# Nanobody substitutions against an anti-anti-sigma factor

Target, an anti-anti-sigma factor from Umezawaea: MTGPSLPLAPVGHALTIRVVRGRRSAIVRVDGEFGIDSAQRLGRELWDLCERFPFVVVDCEGLTFLGSAGLTVLLKVGIDARERRHELRFVITKPAVLAVLRVSKADTVLSVFSSMNDALAD

Starting nanobody, numbered sequentially along the chain: QVQLQESGGGLVQPGGSLRLSCAASGLTTSAYTIGWFRQAPGKEREFVAMIRWKDGITDYADSVKGRFTISRDNGKNTVYLQMDSLKPEDTAVYYCAAKRGISYTGLHPNFVDSWGQGTQVTVSS

In silico complex, binder last:
């Protein structure tokens, strides 16, 4: 038997998704790291919300990591939303995540805002 | 909801200058990226320049860097394109474009939210 049980290492890829539904809008708050396991789950959730709400805002202020799988899902959902004329907006503030968008040119595809107030205006 | 109206086009000789204006109405927030595209006959609409409304950060197509300058007047809700050292290849209809949110690396025509109706620029002797 090994020594006393140690706490599990921090889960570096856990993503928490919370959805607040209004009359004409939904706000999706994401916190943590957006990795492979969470990419498909968020993608399906955003697809479903865009079908039911004319206005969806994804609050990514708590997003600490955006990998290639997450980026691919965000791009697919963003392109699909535009083709279907759904409003899908992202609030992204962390420089590391913004740098991923800039390098990949995803900033030209997605509607990215620096604050919830900006994303909710219109 | 954002409406864009261009003005300032015209005929100019090679080496000349023009200033285009884009009046924007319906801006309820500073969270727009506004820019210019151009389209020559038989060609695809191409990115020219952009400015982020909130912080004034700009980007340019390589073909116009050093010759064109984009700017804004917050008090008039107007974006300007100063075009210097004009060449016959700059001949096109120029369109103002607006995208909600920020962009760092230009604008893509498929993801522009609002277009103006266009203003003709002709560079010919």
């Amino acid at each position: 038997m090994t020594g006393p049980s140690l706490p599990l290492a921090p889960v570096g890829h856990a993503l928490t998704i919370r959805v607040v539904r209004g009359r004409r809008s939904a706000i999706v708050r994401v916190d943590g790291e957006f990795g492979i396991d969470s990419a498909q789950r968020l993608g399906r959730e955003l697809w479903d919300l865009c079908e039911r709400f004319p206005f969806v805002v994804v609050d990514c202020e708590g997003l600490t990591f955006l990998g290639s799988a997450g980026l691919t899902v965000l791009l697919k959902v963003g392109i699909d939303a535009r083709e279907r004329r759904h409003e899908l907006r992202f609030v992204i503030t962390k420089p590391a995540v913004l740098a991923v968008l800039r390098v990949s040119k995803a900033d030209t595809v997605l509607s990215v805002f620096s604050s919830m107030n900006d994303a909710l205006a219109d | 909801q954002v409406q864009l109206q261009e003005s300032g086009g015209g005929l100019v000789q090679p080496g000349g200058s023009l200033r285009l204006s884009c009046a924007a109405s319906g801006l309820t927030t500073s969270a727009y990226t506004i820019g210019w595209f151009r389209q020559a006959p038989g060609k695809e609409r191409e990115f020219v320049a952009m400015i982020r409304w909130k912080d004034g950060i700009t980007d340019y197509a390589d073909s116009v860097k050093g010759r064109f300058t984009i700017s804004r007047d917050n008090g008039k809700n107007t974006v300007y394109l100063q075009m210097d050292s004009l060449k016959p290849e700059d001949t096109a209809v120029y369109y103002c474009a607006a995208k909600r949110g920020i962009s760092y690396t230009g604008l893509h025509p498929n993801f522009v939210d609002s277009w103006g109706q266009g203003t003709q620029v002709t560079v010919s002797s």

All structures and binding effects here are model predictions, and experiments might show otherwise.

## The binder's CDR1 and CDR3 loops

Trial 1. Would you expect T29I in CDR1, with G101P and F111Y in CDR3, to loosen the binder's hold?

Result: Yes, the predicted hold loosens greatly. Originally, binder Thr29 rests against target Ala121, Gly101 makes little contact, and Phe111 lies on target Ile79, Arg82 and Val109. The variant has no reliable pose to reveal a cause, and the starting design remains the current lead.

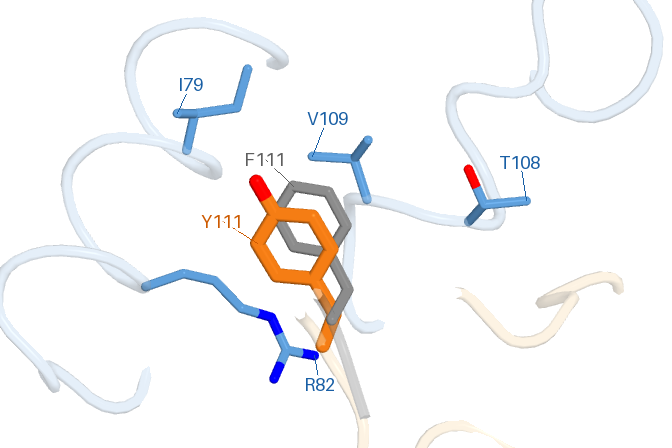
F111Y beside target Ile79, Arg82 and Val109, with the old side chain gray, the new one orange and target residues blue. In every panel, a dashed line is a polar contact in that particular model; the description keeps to bonds found in a majority of the models.

Trial 2. Which label fits T105S with H108N in CDR3: beneficial, detrimental or neutral?

Result: Beneficial in the prediction, so both enter the current lead. Binder Ser105 loses threonine's hydrogen bonds to target Asp107 and packing against Arg102, while binder position 108 still only grazes target Thr108. Binder Tyr104 gains contact with target Leu98, and binder Arg100 loses its bond to target Ala121. These contacts do not readily explain the gain.

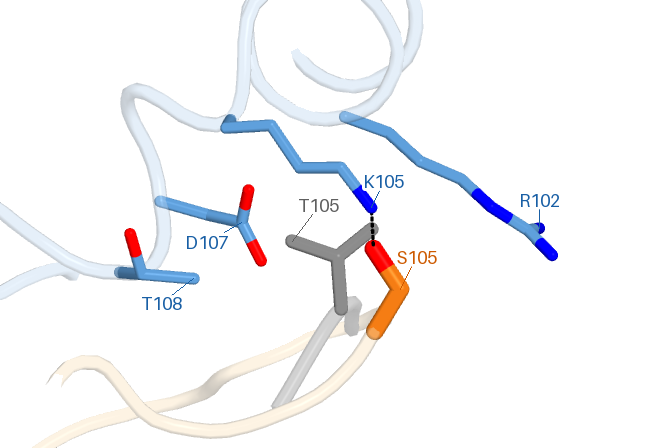
T105S beside target Arg102 and Asp107.

Trial 3. Do I102T, Y104L and G106R in CDR3 give the target a stronger predicted partner?

Result: No, a far weaker one is predicted, and the current lead stays. Binder Ile102 pairs backbones with target Val112, and binder Tyr104 lies against target Leu98, Arg102 and Asp107. Losing that ring may matter, as may enlarging Gly106, but the variant cannot be placed reliably.

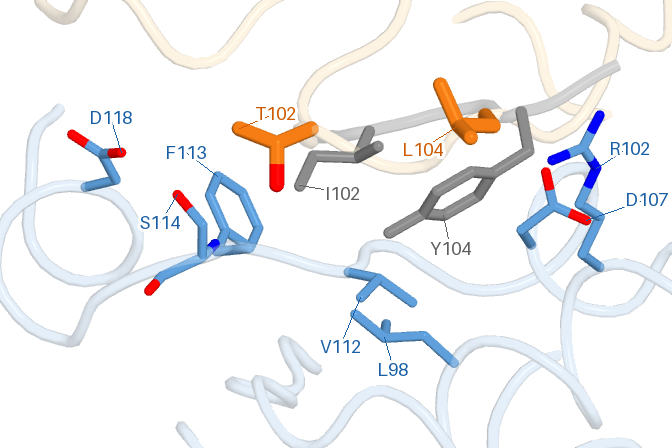
Y104L and I102T laid onto the earlier pose, near target Leu98, Arg102 and Val112.

Trial 4. Would you expect T29S in CDR1 to loosen the hold?

Result: No, the modelled hold is about the same, and Thr29 stays. This binder residue now only brushes target Asp118, Ala121 and Asp122. Serine brushes the last two, so the missing methyl group probably contributes little.

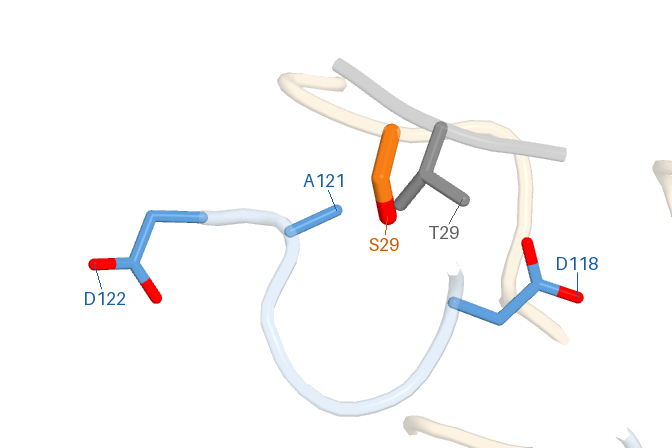
T29S beside target Asp118, Ala121 and Asp122.

Trial 5. Is F111Y alone in CDR3 beneficial, detrimental or neutral?

Result: Roughly neutral for predicted binding, so Phe111 stays. Either ring lies against target Ile79, Arg82 and Val109. The added hydroxyl seems tolerated, which shifts suspicion in trial 1 toward T29I or G101P.

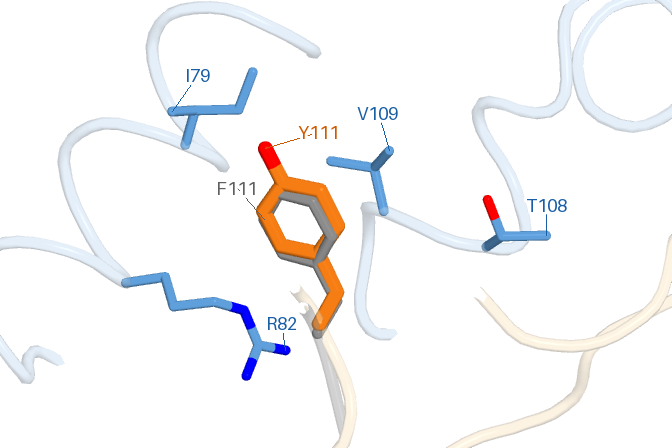
F111Y beside target Ile79, Arg82 and Val109.

Trial 6. Could A31L in CDR1, with Y104D and V112F in CDR3, make a stronger predicted partner?

Result: No, computed binding is far weaker, and none is kept. Binder Ala31 fits against target Phe113 and Asp118, and the backbone of binder Val112 bonds to target Arg82. Replacing Tyr104 with an acid could repel target Asp107, though no dependable pose emerges to confirm this.

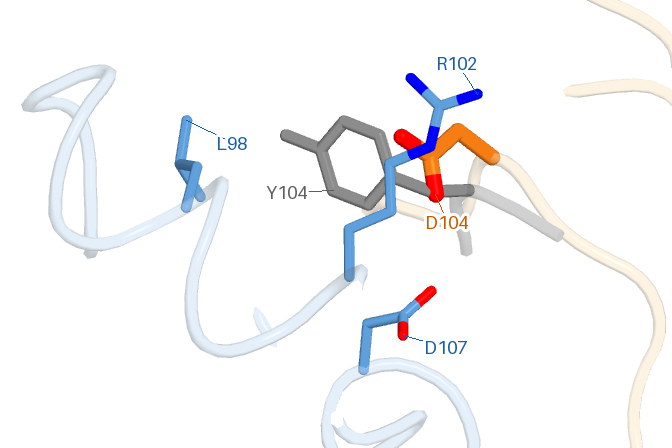
Y104D laid onto the earlier pose, near target Leu98, Arg102 and Asp107.

Trial 7. Would you expect Y32R in CDR1 with I102K in CDR3 to loosen the hold?

Result: Yes, greatly in the model, and both are dropped. Binder Tyr32 hardly reaches target Asp122, whereas binder Ile102 pairs with target Val112. A charged lysine may suit that nonpolar neighbor poorly, but the variant's placement is uncertain.

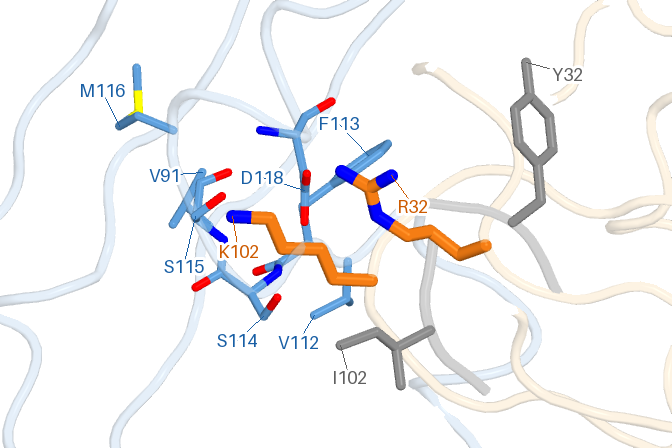
I102K and Y32R laid onto the earlier pose, near target Val112, Phe113 and Asp118.

## Around the target's Val112 strand

Trial 8. How would you label R100G, I102T and V112I in CDR3: beneficial, detrimental or neutral?

Result: Strongly detrimental in the prediction, so none is kept. Binder Gly100 gives up arginine's salt bridge to target Asp122 and its packing against target Arg89 and Phe113. Binder Ile112 loses the bond to target Arg82, while binder Thr102 retains the backbone pairing. Any of the losses could contribute.

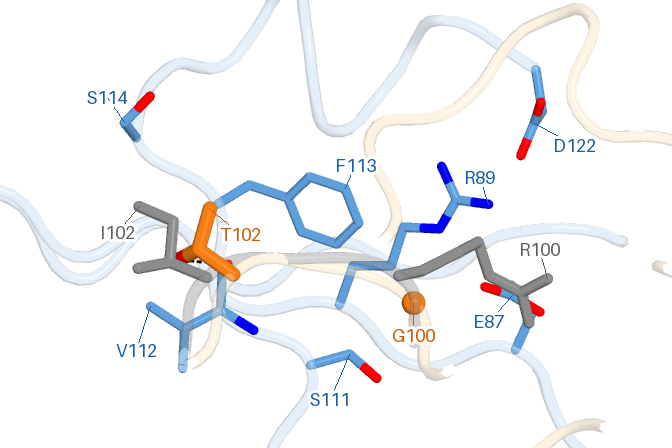
R100G and I102T near target Arg89, Val112, Phe113 and Asp122.

Trial 9. Do S103R, Y104F and F111W in CDR3 yield a stronger predicted partner?

Result: No, a far weaker one is predicted, and the current lead stands. Binder Ser103 hydrogen-bonds to target Asp107, and the rings at 104 and 111 both pack against the target. Arginine or tryptophan might crowd these sites, but without a trustworthy pose the cause stays open.

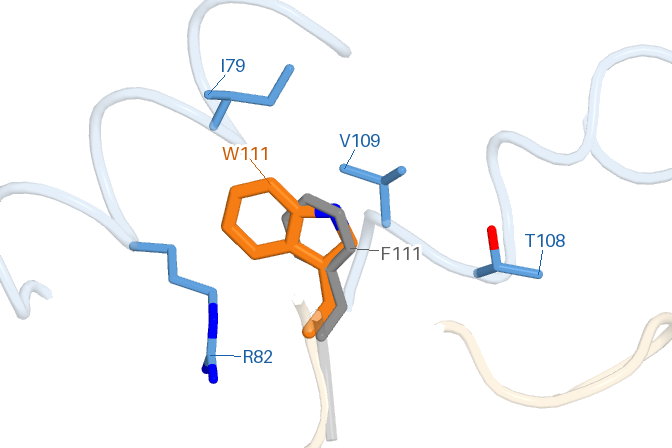
F111W beside target Ile79, Arg82 and Val109.

Trial 10. Would you expect S103T in CDR3 to loosen the hold?

Result: No, the predicted hold tightens, and Thr103 joins the current lead. It trades serine's hydrogen bond to target Asp107 for packing against target Asp107 and Thr108. Binder Lys99 also loses its bond to the Asp107 backbone, so the added methyl group's fit appears to outweigh both losses.

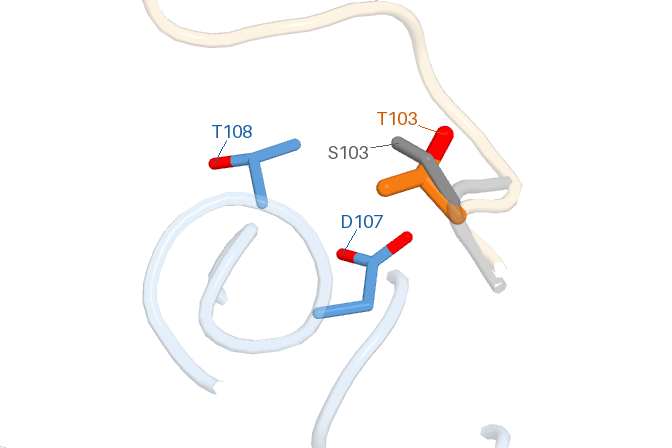
S103T beside target Asp107 and Thr108.

Trial 11. Is T103R with L107N in CDR3 beneficial, detrimental or neutral?

Result: Strongly detrimental in the model, and both are discarded. Binder Thr103 sits against target Asp107 and Thr108, while binder Leu107 hardly makes contact. No reliable pose emerges, as with Arg103 in trial 9. Arginine may be too large here, though neither trial isolates it.

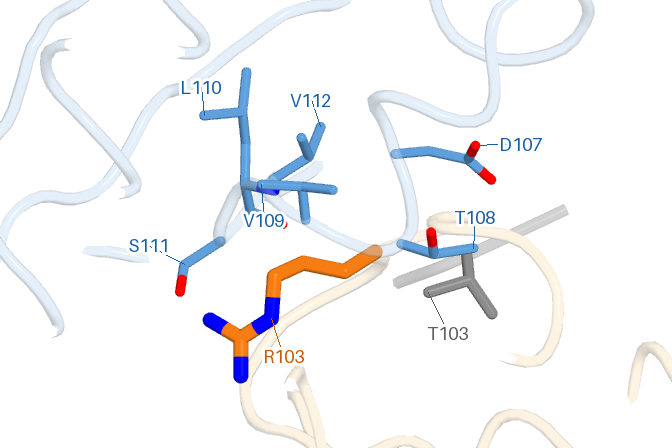
T103R laid onto the earlier pose, near target Asp107 and Thr108.

Trial 12. Do S30P in CDR1, R52Q in CDR2 and I102V in CDR3 make a stronger predicted partner?

Result: Yes, computed binding improves, and all three enter the current lead. Binder Val102 keeps its pairing and packing with target Val112 and adds target Phe113, while binder positions 30 and 52 make no lasting contact. Binder Arg100 swaps its salt bridge to target Asp122 for a bond to Ala121's backbone, and binder Tyr104 stops packing against target Asp107. Valine's fit may help, but no substitution can be credited alone.

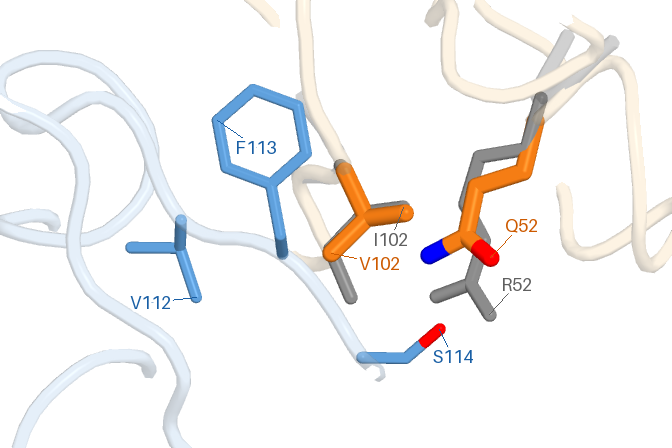
I102V and R52Q, shown with target Val112, Phe113 and Ser114.

Trial 13. Would you expect R100Y with V112L in CDR3 to loosen the hold?

Result: Yes, the modelled hold loosens, and neither is kept. Binder Tyr100 removes a positive charge near target Arg89 and packs against that residue, retaining contact with target Phe113 and Ala121. Binder Leu112 still bonds to target Arg82. The contacts leave the decline unexplained.

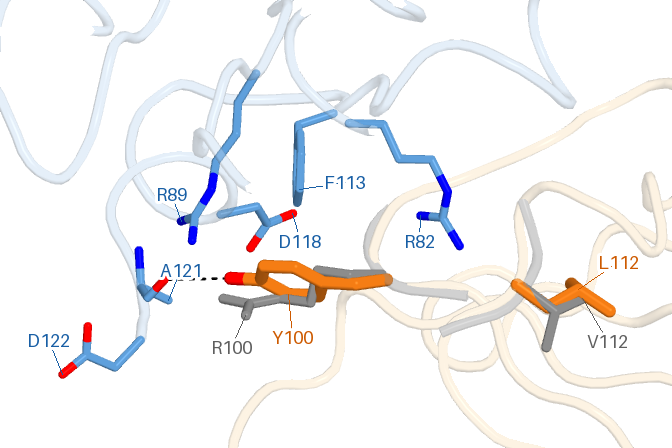
R100Y and V112L near target Arg82, Arg89, Phe113 and Ala121.

## Around target Asp107 and Thr108

Trial 14. Which label fits G106D in CDR3: beneficial, detrimental or neutral?

Result: Strongly detrimental to predicted binding, so Gly106 stays. Glycine only skims target Thr108, whereas aspartate forms a salt bridge with target Lys105, and binder Lys99 regains its bond to target Asp107. These gains cannot explain the drop; perhaps the loop needs glycine's small size or backbone freedom.

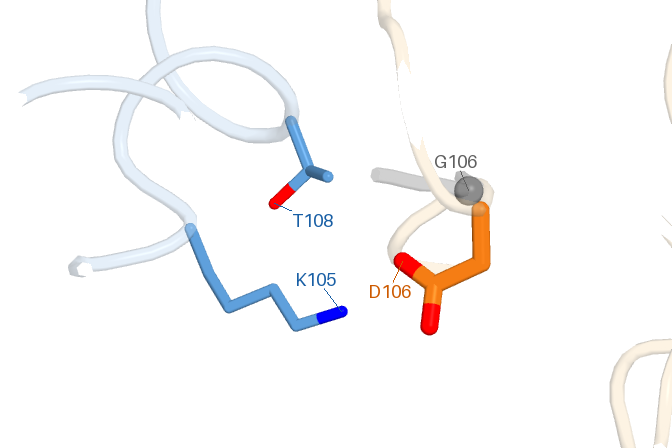
G106D beside target Lys105 and Thr108.

Trial 15. Does S105I in CDR3 give the target a stronger predicted partner?

Result: No, a far weaker one is predicted, and Ser105 stays. In the current lead, this serine bonds to target Asp107 through both backbone and side chain. Isoleucine loses both bonds, and binder Tyr104 loses target Leu98. A small polar residue seems to suit this acidic site better.

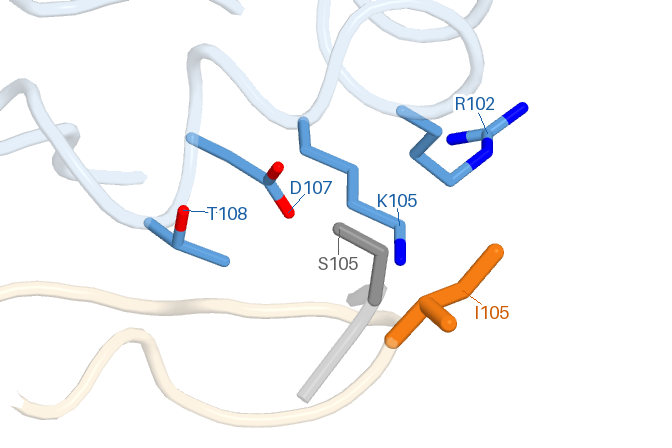
S105I beside target Arg102, Asp107 and Thr108.

Trial 16. Would you expect N108Y in CDR3 to loosen the hold?

Result: Yes, the computed hold loosens greatly, so Asn108 stays. Asparagine nestles against target Thr108, which tyrosine scarcely reaches. Binder Thr103 gains a bond to target Asp107, but binder Arg100 and Tyr104 lose contacts with target Ala121 and Leu98, respectively. The bulky ring may shift the loop.

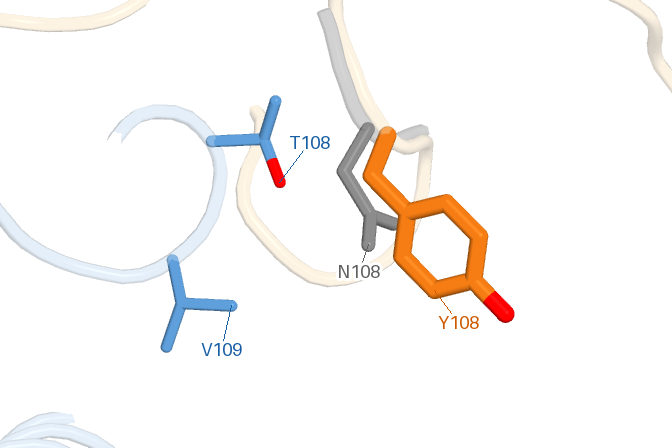
N108Y beside target Thr108 and Val109.

Trial 17. Is A31S in CDR1, with S105T and N108H in CDR3, beneficial, detrimental or neutral?

Result: Detrimental in the prediction, and none is kept. Binder Ser31 trades packing for a hydrogen bond with target Asp118, and binder Thr105 adds packing against target Arg102 and Asp107. However, binder His108 only grazes target Thr108, and binder Tyr104 loses target Leu98. This mirrors trial 2, although A31S may contribute.

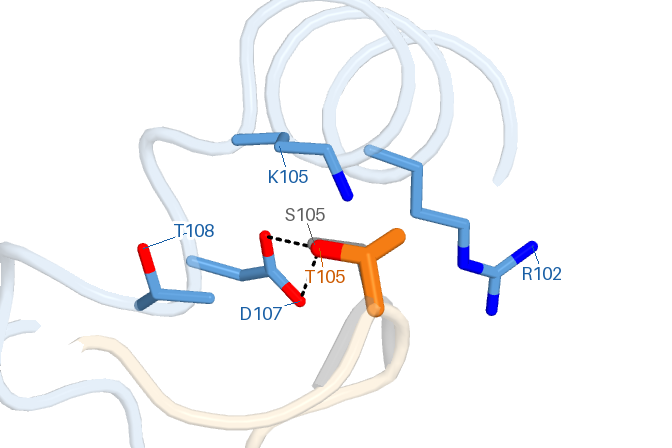
S105T beside target Arg102 and Asp107.

Trial 18. Does K99H in CDR3 make a stronger predicted partner?

Result: No, a weaker one is predicted, and Lys99 stays. Histidine keeps the bond to target Leu110's backbone and adds one to Asp107's, but stops packing against target Thr108. Binder Thr29 and Pro30 replace Ala31 against target Asp118, binder Arg100 trades target Ala121 for Glu87, and binder Tyr104 loses target Leu98. Such scattered changes suggest a less favorable seating.

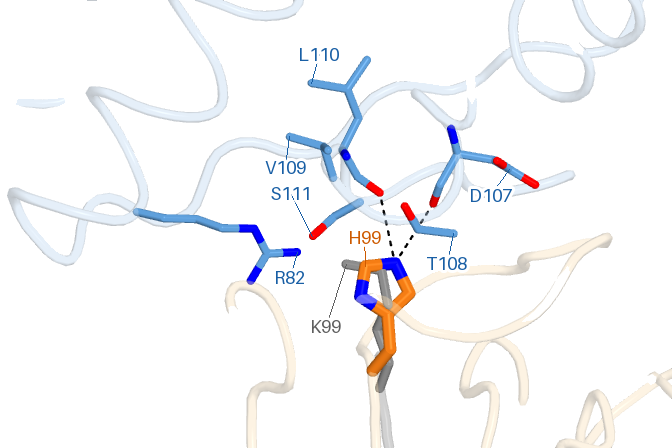
K99H beside target Asp107, Thr108 and Leu110.

## The whole interface

The best design carries S30P, R52Q, I102V, S103T, T105S and H108N. It is predicted to bind far better than the start, with a confidently modelled interface.

Final sequence: QVQLQESGGGLVQPGGSLRLSCAASGLTTPAYTIGWFRQAPGKEREFVAMIQWKDGITDYADSVKGRFTISRDNGKNTVYLQMDSLKPEDTAVYYCAAKRGVTYSGLNPNFVDSWGQGTQVTVSS

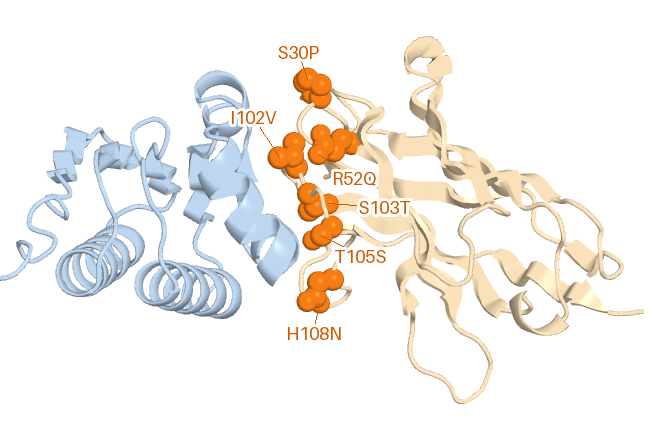
The final complex, with the target pale blue, the binder pale orange and side chains that differ from the start as orange spheres.

The predictions favor an interface carried by CDR3. Binder position 102 suits a compact nonpolar side chain, with its backbone paired to target Val112. Around target Asp107 and Thr108, they favor small binder residues: Thr103, Ser105, Gly106 and Asn108. Binder Tyr104 lays its ring on target Leu98 and Arg102, and several variants predicted to be weaker lose the Leu98 contact.

On the flanks, the favored binder keeps phenylalanine or tyrosine at 111 against target Ile79, Arg82 and Val109, the long Lys99 and Arg100 side chains, and a small Ala31. Binder Lys54 and Asp113 form salt bridges with target Asp118 and Arg82, respectively, though no trial varies them.

The predictions disfavor histidine at binder position 99, isoleucine at 105, aspartate at 106 and tyrosine at 108. Less certainly, they disfavor polar residues at 102 and arginine at 103. Overall, they appear to reward a well-fitting loop more than an extra hydrogen bond or salt bridge.